# Designing a nanobody against a Deinococcus DinB family protein

The target is a DinB family protein from Deinococcus: MFMSAATLVYSQSPIPEIALCMDTLFGPPPATLQLLLDDPAEHDFPCAERLLSGLTPQQAVTVPPGLSHSIAAILAHMHANVAFNLGLIGSADPLSFQPPENPWPSVSAEEWPHLAQAFLADLARLGQVGQDAQELARTLYPATADEPGWTVGYKLAASVAKHNAYHFGQIALIRQLIGA

The starting nanobody (VHH), numbered sequentially along its chain: QVQLVESGGGSVQAGGSLRLSCAASGSTDYIYAMGWFRQAPGKEREGVAALTVGSGSTYYANSVKGRFTVSLDNAKNTVYLQMNSLKPEDTALYYCAARFWDSGGAFFAYGYNYWGQGTQVTVSA

Backbone model:
């Protein structure tokens, strides 16, 4: 987490207690955020659609020897995060919008094509939010004396783009392992 | 699926020390971070300290920095809160909490999926 210099906190004041809040964290500009979420020019690695293409349902749900998760389980985990963030930024009360309790939903072979489609669709919806500089600058979580504020743009960069990149690397590696 | 059990609470005079423990069981492999929260009578629950399991990064409320230390024993799935130089203002019910997601600031309570029942800490003047 990148933090601005912490401001002073006054616990005792001759006027009603004044607490200095920490800074608000901002994300990158829209073009950079779009690239980080999903890069259609495929700099350095495949875009999401190509990375998920060409997998049979059975390939997707098979846990390779020695590993803990199938490609489908990893994608379901990523999708739970994407869907949560999409709902969160559209929520009237982000402070009460709870993350999913099951970080690793089960996925059957029959469910794989729908999961892959749903992930790509929701990622594209986040990409559309990523084009709106005013929305990206909107405060999602207000700053407090102890915690920096988060904008929508910061949340998407820190919680979605970074998280997806990590797991896309895992998916790409599993594809090589299984010859897909 | 995660159960959290706090222990180590009690009464101590100002300036004293206590160590709280939080034993985690169940689906603990998926825990991203552990946090300590507290609630004093008539006050809202507040974050105290938190630790990211993988990186070991720690976070502290300004009111406890330099006095409290959070640590993890991975082998025991147990998080500790070492509380030194205790003040009467530290009197509260202390909760351990676990989160599976990096879904907000370290002390954003709604980001924590599982909670213990709490352990009482009382600091006498």
């Amino acid at each position: 987490m990148f933090m601005s210099a912490a401001t002073l906190v006054y616990s005792q004041s001759p006027i009603p207690e004044i607490a200095l809040c920490m800074d608000t964290l901002f994300g990158p500009p829209p073009a950079t955020l779009q690239l980080l979420l999903d890069d259609p020019a495929e700099h350095d690695f495949p875009c999401a659609e190509r990375l998920l293409s060409g997998l049979t349902p059975q390939q997707a749900v098979t846990v390779p020897p020695g590993l803990s998760h199938s490609i489908a389980a990893i994608l379901a985990h990523m999708h739970a995060n994407v869907a949560f963030n999409l709902g969160l930024i559209g929520s009237a009360d982000p402070l009460s919008f709870q993350p999913p309790e099951n970080p690793w939903p089960s996925v059957s072979a029959e469910e794989w094509p729908h999961l892959a489609q749903a992930f790509l669709a929701d990622l594209a919806r986040l990409g559309q939010v990523g084009q709106d500089a005013q929305e990206l600058a909107r405060t999602l979580y207000p700053a407090t004396a102890d915690e920096p504020g988060w904008t929508v743009g910061y949340k998407l960069a820190a919680s979605v783009a970074k998280h997806n990149a990590y797991h896309f690397g895992q998916i790409a590696l599993i594809r090589q392992l299984i010859g897909a | 699926q995660v159960q959290l059990v706090e222990s180590g609470g009690g009464s101590v005079q100002a300036g004293g020390s206590l160590r709280l423990s939080c034993a985690a069981s169940g689906s603990t492999d998926y825990i991203y971070a552990m946090g300590w929260f507290r609630q004093a009578p008539g006050k809202e629950r507040e974050g105290v300290a938190a630790l990211t399991v993988g990186s070991g990064s720690t976070y502290y409320a300004n009111s406890v920095k330099g006095r409290f230390t959070v640590s993890l024993d991975n082998a025991k799935n147990t998080v500790y809160l070492q509380m030194n130089s205790l003040k009467p203002e530290d009197t509260a019910l202390y909760y351990c909490a676990a989160r599976f997601w990096d879904s907000g600031g370290a002390f954003f309570a709604y980001g924590y999926n599982y909670w213990g029942q709490g352990t009482q800490v009382t600091v006498s003047a």

All structures and binding effects here are computed predictions, not measurements.

## CDR1, CDR3 and the target surface around E147

The first variant makes three binder mutations: Y30→W, G105→M and F107→R. In CDR1, Y30 rests on target P103 and W104. In CDR3, G105 grazes target E147 and W150, while F107 lies against E147 and makes a backbone hydrogen bond to it.

The combination is likely a setback, so the starting sequence remains the working design. W30 keeps the same partners, M105 meets target W150 and A158, and R107 forms a salt bridge with target E147. However, the binder shifts: its A106 loses a backbone bond to E147 and its F108 leaves target Y141. That rearrangement may cost more than the new contacts return.

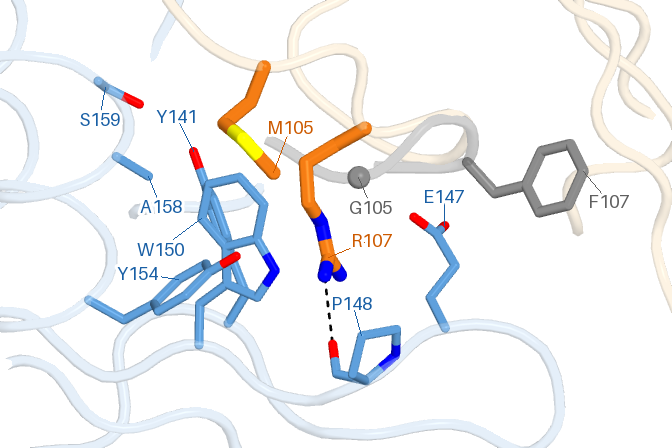
F107→R and G105→M near target Y141, E147 and W150, with old side chains gray, new ones orange and target residues blue. Only one of the repeated predictions is pictured each time, with dashes for its possible hydrogen bonds; the text follows the consensus of the predictions, so the two can differ.

Next come W101→H, S103→Q and F107→N. Binder W101 spans target helix residues H77, A80 and N81 and loop prolines P99, P100 and P103, and hydrogen-bonds to the P100 backbone. The S103 backbone bonds to target Y141, and F107 sits on target E147.

Our model suggests that this set severely hinders recognition of the target, and it is dropped. No reliable bound structure emerges. Histidine probably cannot cover the surface that tryptophan does, though the other mutations may contribute.

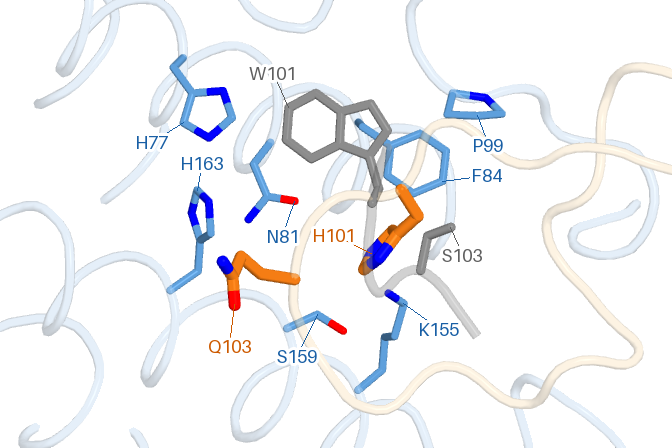
W101→H and S103→Q with target H77, N81, P99 and S159.

G104→S and Y114→R alter two lightly engaged positions: G104 brushes target Y141 and W150, and Y114 just reaches target E101.

The pair makes predicted binding far weaker and is discarded. The binder has no dependable placement, and the sparse original contacts do not explain why. Glycine may permit a backbone turn that serine resists, or the tyrosine may support the loop.

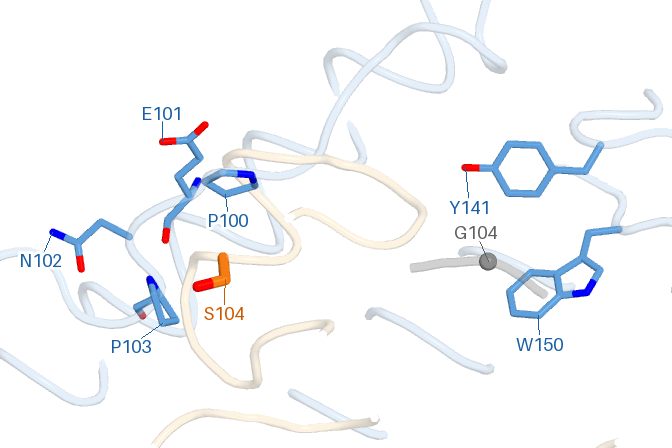
G104→S, overlaid on the working design's pose, with target Y141 and W150.

Y30→S removes the ring lying on target P103 and W104, while A109→L enlarges a residue with no steady target contact.

This is likely an improvement, and both mutations enter the working design. S30 only skims target P103, but L109 packs against target Y141 and E147 and makes a backbone bond to E147. The binder shifts, with its F108 leaving Y141 and bonding to E147 in place of A106. Leucine covering the tyrosine ring is a plausible source of the gain, although its effect is not isolated.

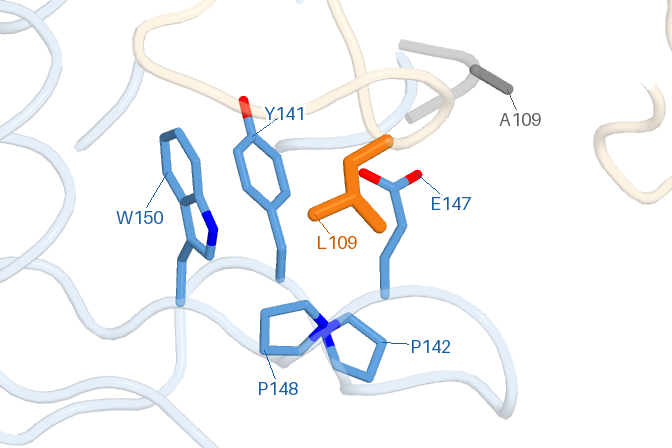
A109→L beside target Y141, E147 and W150.

## CDR3 along the target's proline-rich loop

N113→L and Y114→K replace two hydrogen-bonding residues. In the current working design, N113 bonds to the backbone of target P99, and Y114 to target E101.

Our model suggests that the pair greatly impairs recognition, so neither is kept. The complex cannot be modelled with confidence. Leucine's side chain cannot replace the amide's hydrogen bond, and offering lysine to a nearby glutamate apparently does not compensate.

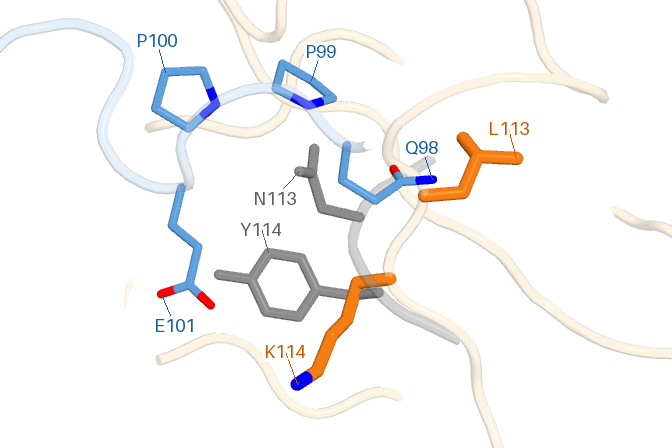
N113→L and Y114→K, overlaid on the working design's pose, near target P99 and E101.

The next variant pairs S103→G with G111→L. The S103 backbone now bonds to target S159, and G111 makes only glancing contact with target Q98 and P99.

These mutations make modelled binding much stronger, and both are carried forward. The G103 backbone bonds to target K155, and L111 settles on target P99. As the pose adjusts, binder A106 regains target E147 and F108 returns to target Y141, while F108 and L109 give up their bonds to E147. Leucine suits proline's nonpolar ring, and glycine may let the loop reseat; either could drive the gain.

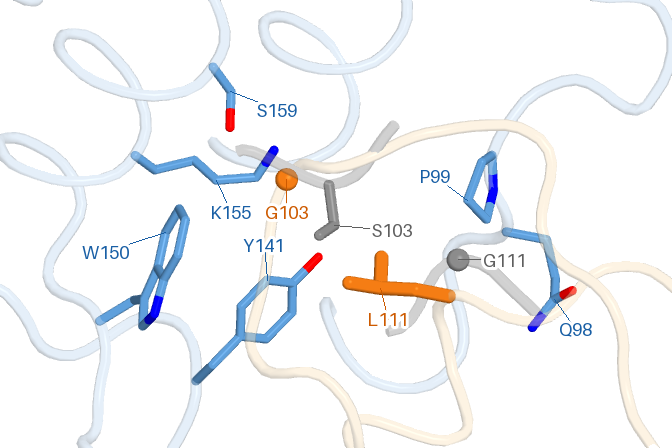
S103→G and G111→L with target Q98, P99, K155 and S159.

S30→Y restores the original tyrosine where serine hardly reaches target P103 and W104. Alongside it, W101→V shrinks the residue bridging the target's helix and prolines.

This is likely a setback, and the working design stands. Y30 contacts target H69 and W104, but V101 reaches only target P99 and P100, losing the helix and the hydrogen bond. Binder N113 also loses its bond to P99. Valine appears too short for this pocket.

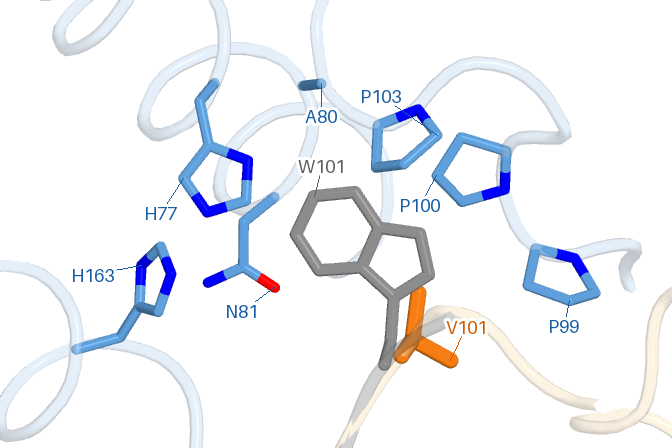
W101→V among target H77, A80, N81, P99 and P100.

W101→Y puts a different aromatic ring into that pocket, and Y112→R changes a residue that lightly touches target Q98.

Our model suggests that these changes sharply reduce recognition, and they are set aside. No convincing binding mode is found. Tyrosine may lack the breadth and hydrogen-bond geometry of tryptophan's indole, but the arginine could also be responsible.

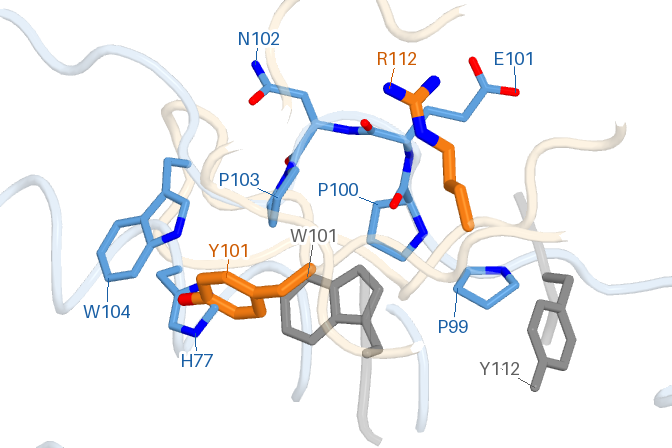
W101→Y and Y112→R, overlaid on the working design's pose, with target H77, P99 and P103.

## The middle of CDR3 and target L95, Y141 and W150

G105→N, A106→P and Y110→M come together. G105 grazes target E147 and W150, and the A106 backbone bonds to E147. Y110 lies on target L95 and Y141, with a backbone bond to target Q98.

The trio makes computed binding far weaker and is not kept. N105 and P106 both touch target E147, and M110 contacts target L95, S96 and Q98 but not Y141. Backbone bonds disappear at binder positions 103, 106, 107 and 110. Proline has no amide hydrogen and restricts the backbone, so it may disturb this network.

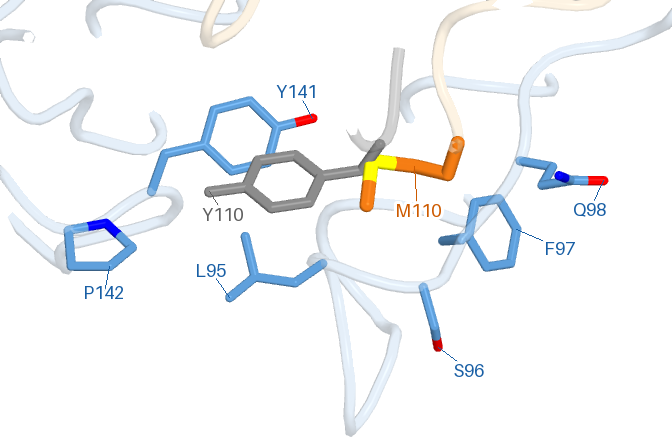
Y110→M near target L95, S96, Q98 and Y141.

G105→P and A106→L revisit the two positions beside target E147, joined by F108→V. At this stage F108 packs against target Y141, E147 and W150.

The set is likely an improvement, and all three join the working design. P105 now covers those same three target residues, V108 contacts target L95 and Y141, and L106 preserves the backbone bond to E147. Binder N113 also gains contact with target E101. Proline at 105 may stiffen the turn while taking over surface that the phenylalanine vacates.

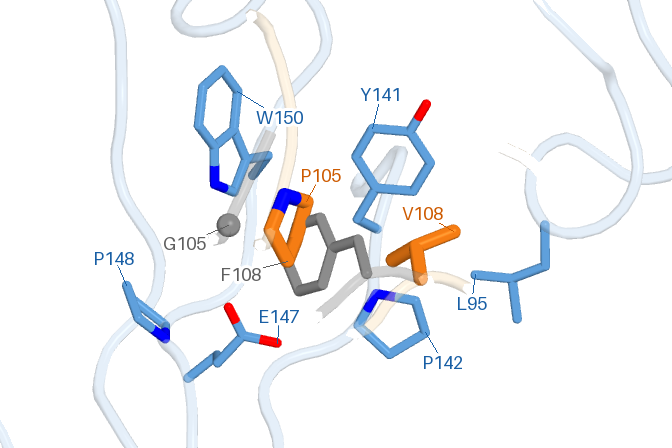
F108→V and G105→P with target L95, Y141, E147 and W150.

## The two arms of CDR3

W101→D puts a negative charge between the target's helix and prolines. Y114→R replaces a tyrosine now bonded to the backbone of target E101.

Our model suggests that the pair strongly hinders recognition, so it is dropped. R114 forms a salt bridge with target E101, but D101 retains only target P99. An ion pair probably cannot repay the cost of emptying a largely nonpolar pocket and leaving a carboxylate there.

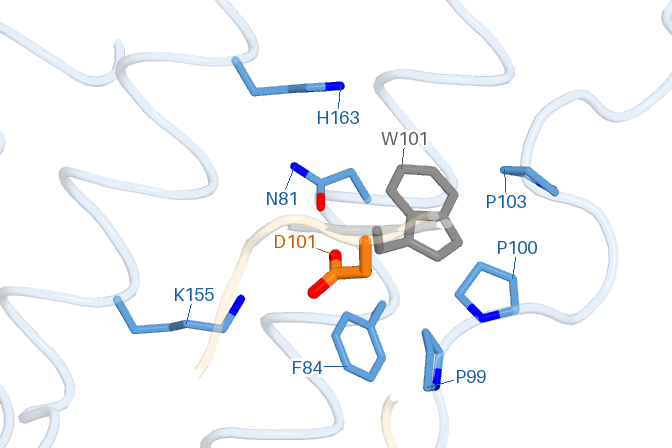
W101→D with target N81, F84, P99 and P103.

G103→Q adds a side chain where the backbone bonds to target K155, and Y110→H changes the ring resting on target L95 and S96.

Together they leave predicted binding about the same, and the working design is unchanged. Q103 keeps the backbone bond, hydrogen-bonds to target N81, N85 and K155, and touches F84. H110 retains target L95 and bonds to Y141 and the F97 backbone. Meanwhile, binder V108 loses target L95, and N113 loses target E101. Those losses, plus the cost of stripping water from polar groups, may cancel the added bonds.

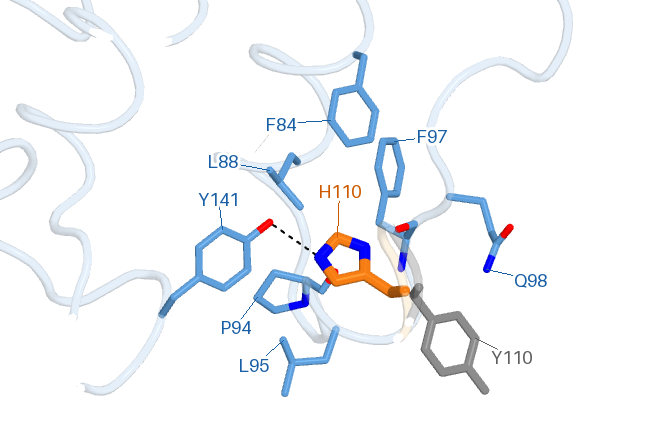
Y110→H beside target L95, F97 and Y141.

F107→R is now combined with N113→L. F107 lies across target D146 and E147, while N113 bonds to the target P99 backbone and touches E101.

This is likely a major setback, and neither mutation is retained. R107 again forms a salt bridge with target E147, and L113 contacts target Q98, P99 and E101 without the hydrogen bond. In the binder framework, Y59 and K65 gain contacts with target D146, but N62 loses bonds to target A145 and D146. Charge pairing seems a poor substitute for the original arrangement.

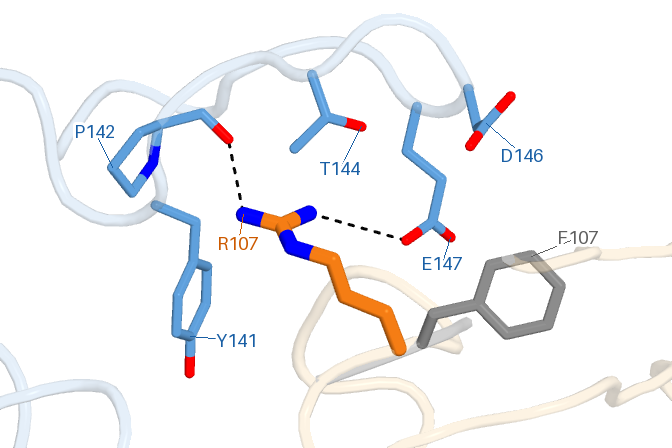
F107→R near target P142, T144, D146 and E147.

W101→Y, G103→L and N113→M change the pocket tryptophan, the glycine bonded to target K155 and the asparagine bonded to target P99.

They are expected to make binding much weaker and are discarded. L103 keeps its backbone bond and adds packing on target F84 and P99. However, Y101 touches only target P99 and P103, and neither Y101 nor M113 keeps its predecessor's hydrogen bond. Losing the helix contacts and these bonds probably outweighs the extra hydrophobic contact.

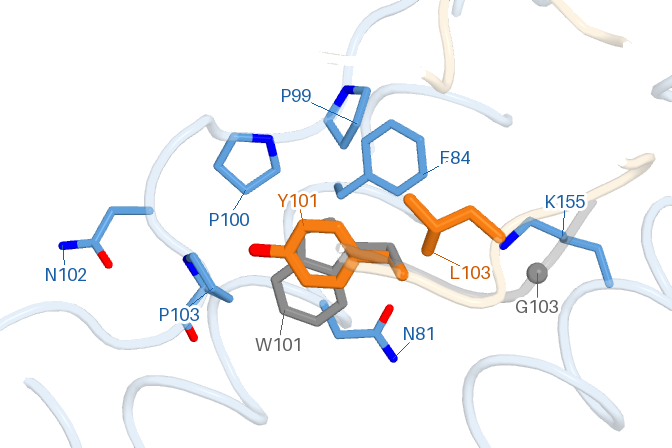
W101→Y and G103→L with target N81, F84, P99 and K155.

## The CDR3 turn beside target W150

G104→M adds bulk where glycine just brushes target Y141 and W150. F107→H puts a smaller, more polar ring in place of the one covering target D146 and E147.

Our model suggests that the pair badly disrupts recognition, and it is not adopted. There is no trustworthy complex to inspect. Methionine may crowd the turn, although losing the phenylalanine could matter as much.

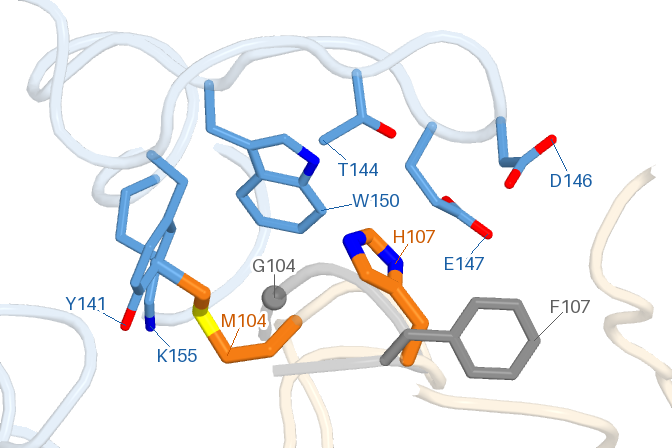
F107→H and G104→M near target Y141, D146, E147 and W150.

G104→V changes the same glycine beside target Y141 and W150, together with Y112→L and Y114→N. The Y112 backbone bonds to target Q98, and Y114 bonds to the target E101 backbone.

This is likely a large setback, so the working design stays. The binder again finds no reliable position. Branched valine fits poorly in many glycine turns, and removing two aromatic rings may also unsettle the loop.

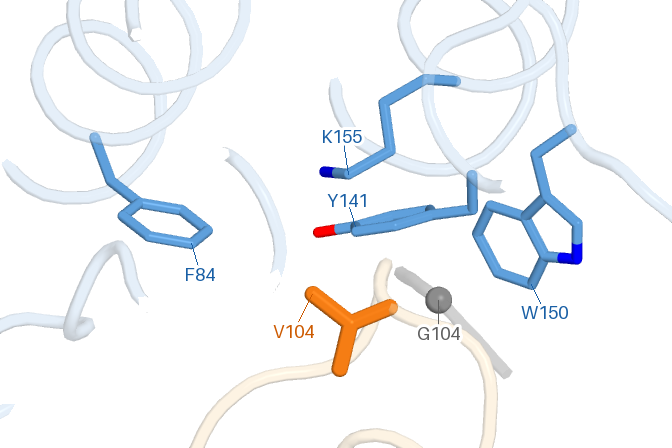
G104→V with target F84, Y141, W150 and K155.

## What this target wants from a binder

The best design overall carries Y30→S, S103→G, G105→P, A106→L, F108→V, A109→L and G111→L. It is predicted to bind far better than the start, with a confidently modelled interface.

Its sequence is: QVQLVESGGGSVQAGGSLRLSCAASGSTDSIYAMGWFRQAPGKEREGVAALTVGSGSTYYANSVKGRFTVSLDNAKNTVYLQMNSLKPEDTALYYCAARFWDGGPLFVLYLYNYWGQGTQVTVSA

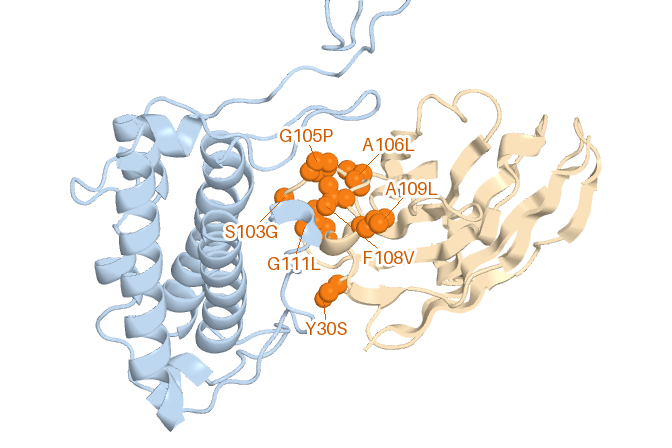
The whole final complex, with the target pale blue, the binder pale orange and side chains that differ from the start as orange spheres.

The predictions favor a CDR3 anchored by tryptophan at 101, reaching from the target's H77–N81 helix to its proline-rich loop. Every variant replacing it fares worse, though always alongside other mutations. Along that loop, they favor a nonpolar binder L111 on target P99, with hydrogen bonds from binder Y112, N113 and Y114.

Around target L95, Y141 and W150, the favored binder side chains are largely nonpolar: P105, V108 and Y110. The target's acidic D146 and E147 are held by the backbones of binder L106 and F107, the F107 ring and framework N62. Binder position 103 bonds to target K155 through its backbone and accepts glycine or, alongside H110, glutamine. Position 30 does not appear to need a ring.

The models argue against shrinking binder W101, adding a side chain at G104, putting proline at 106 or making N113 hydrophobic. They also disfavor variants with positive residues at 107 or 114, even when a salt bridge forms. Because the mutations come in groups, each of these preferences is an inference from the combinations tried.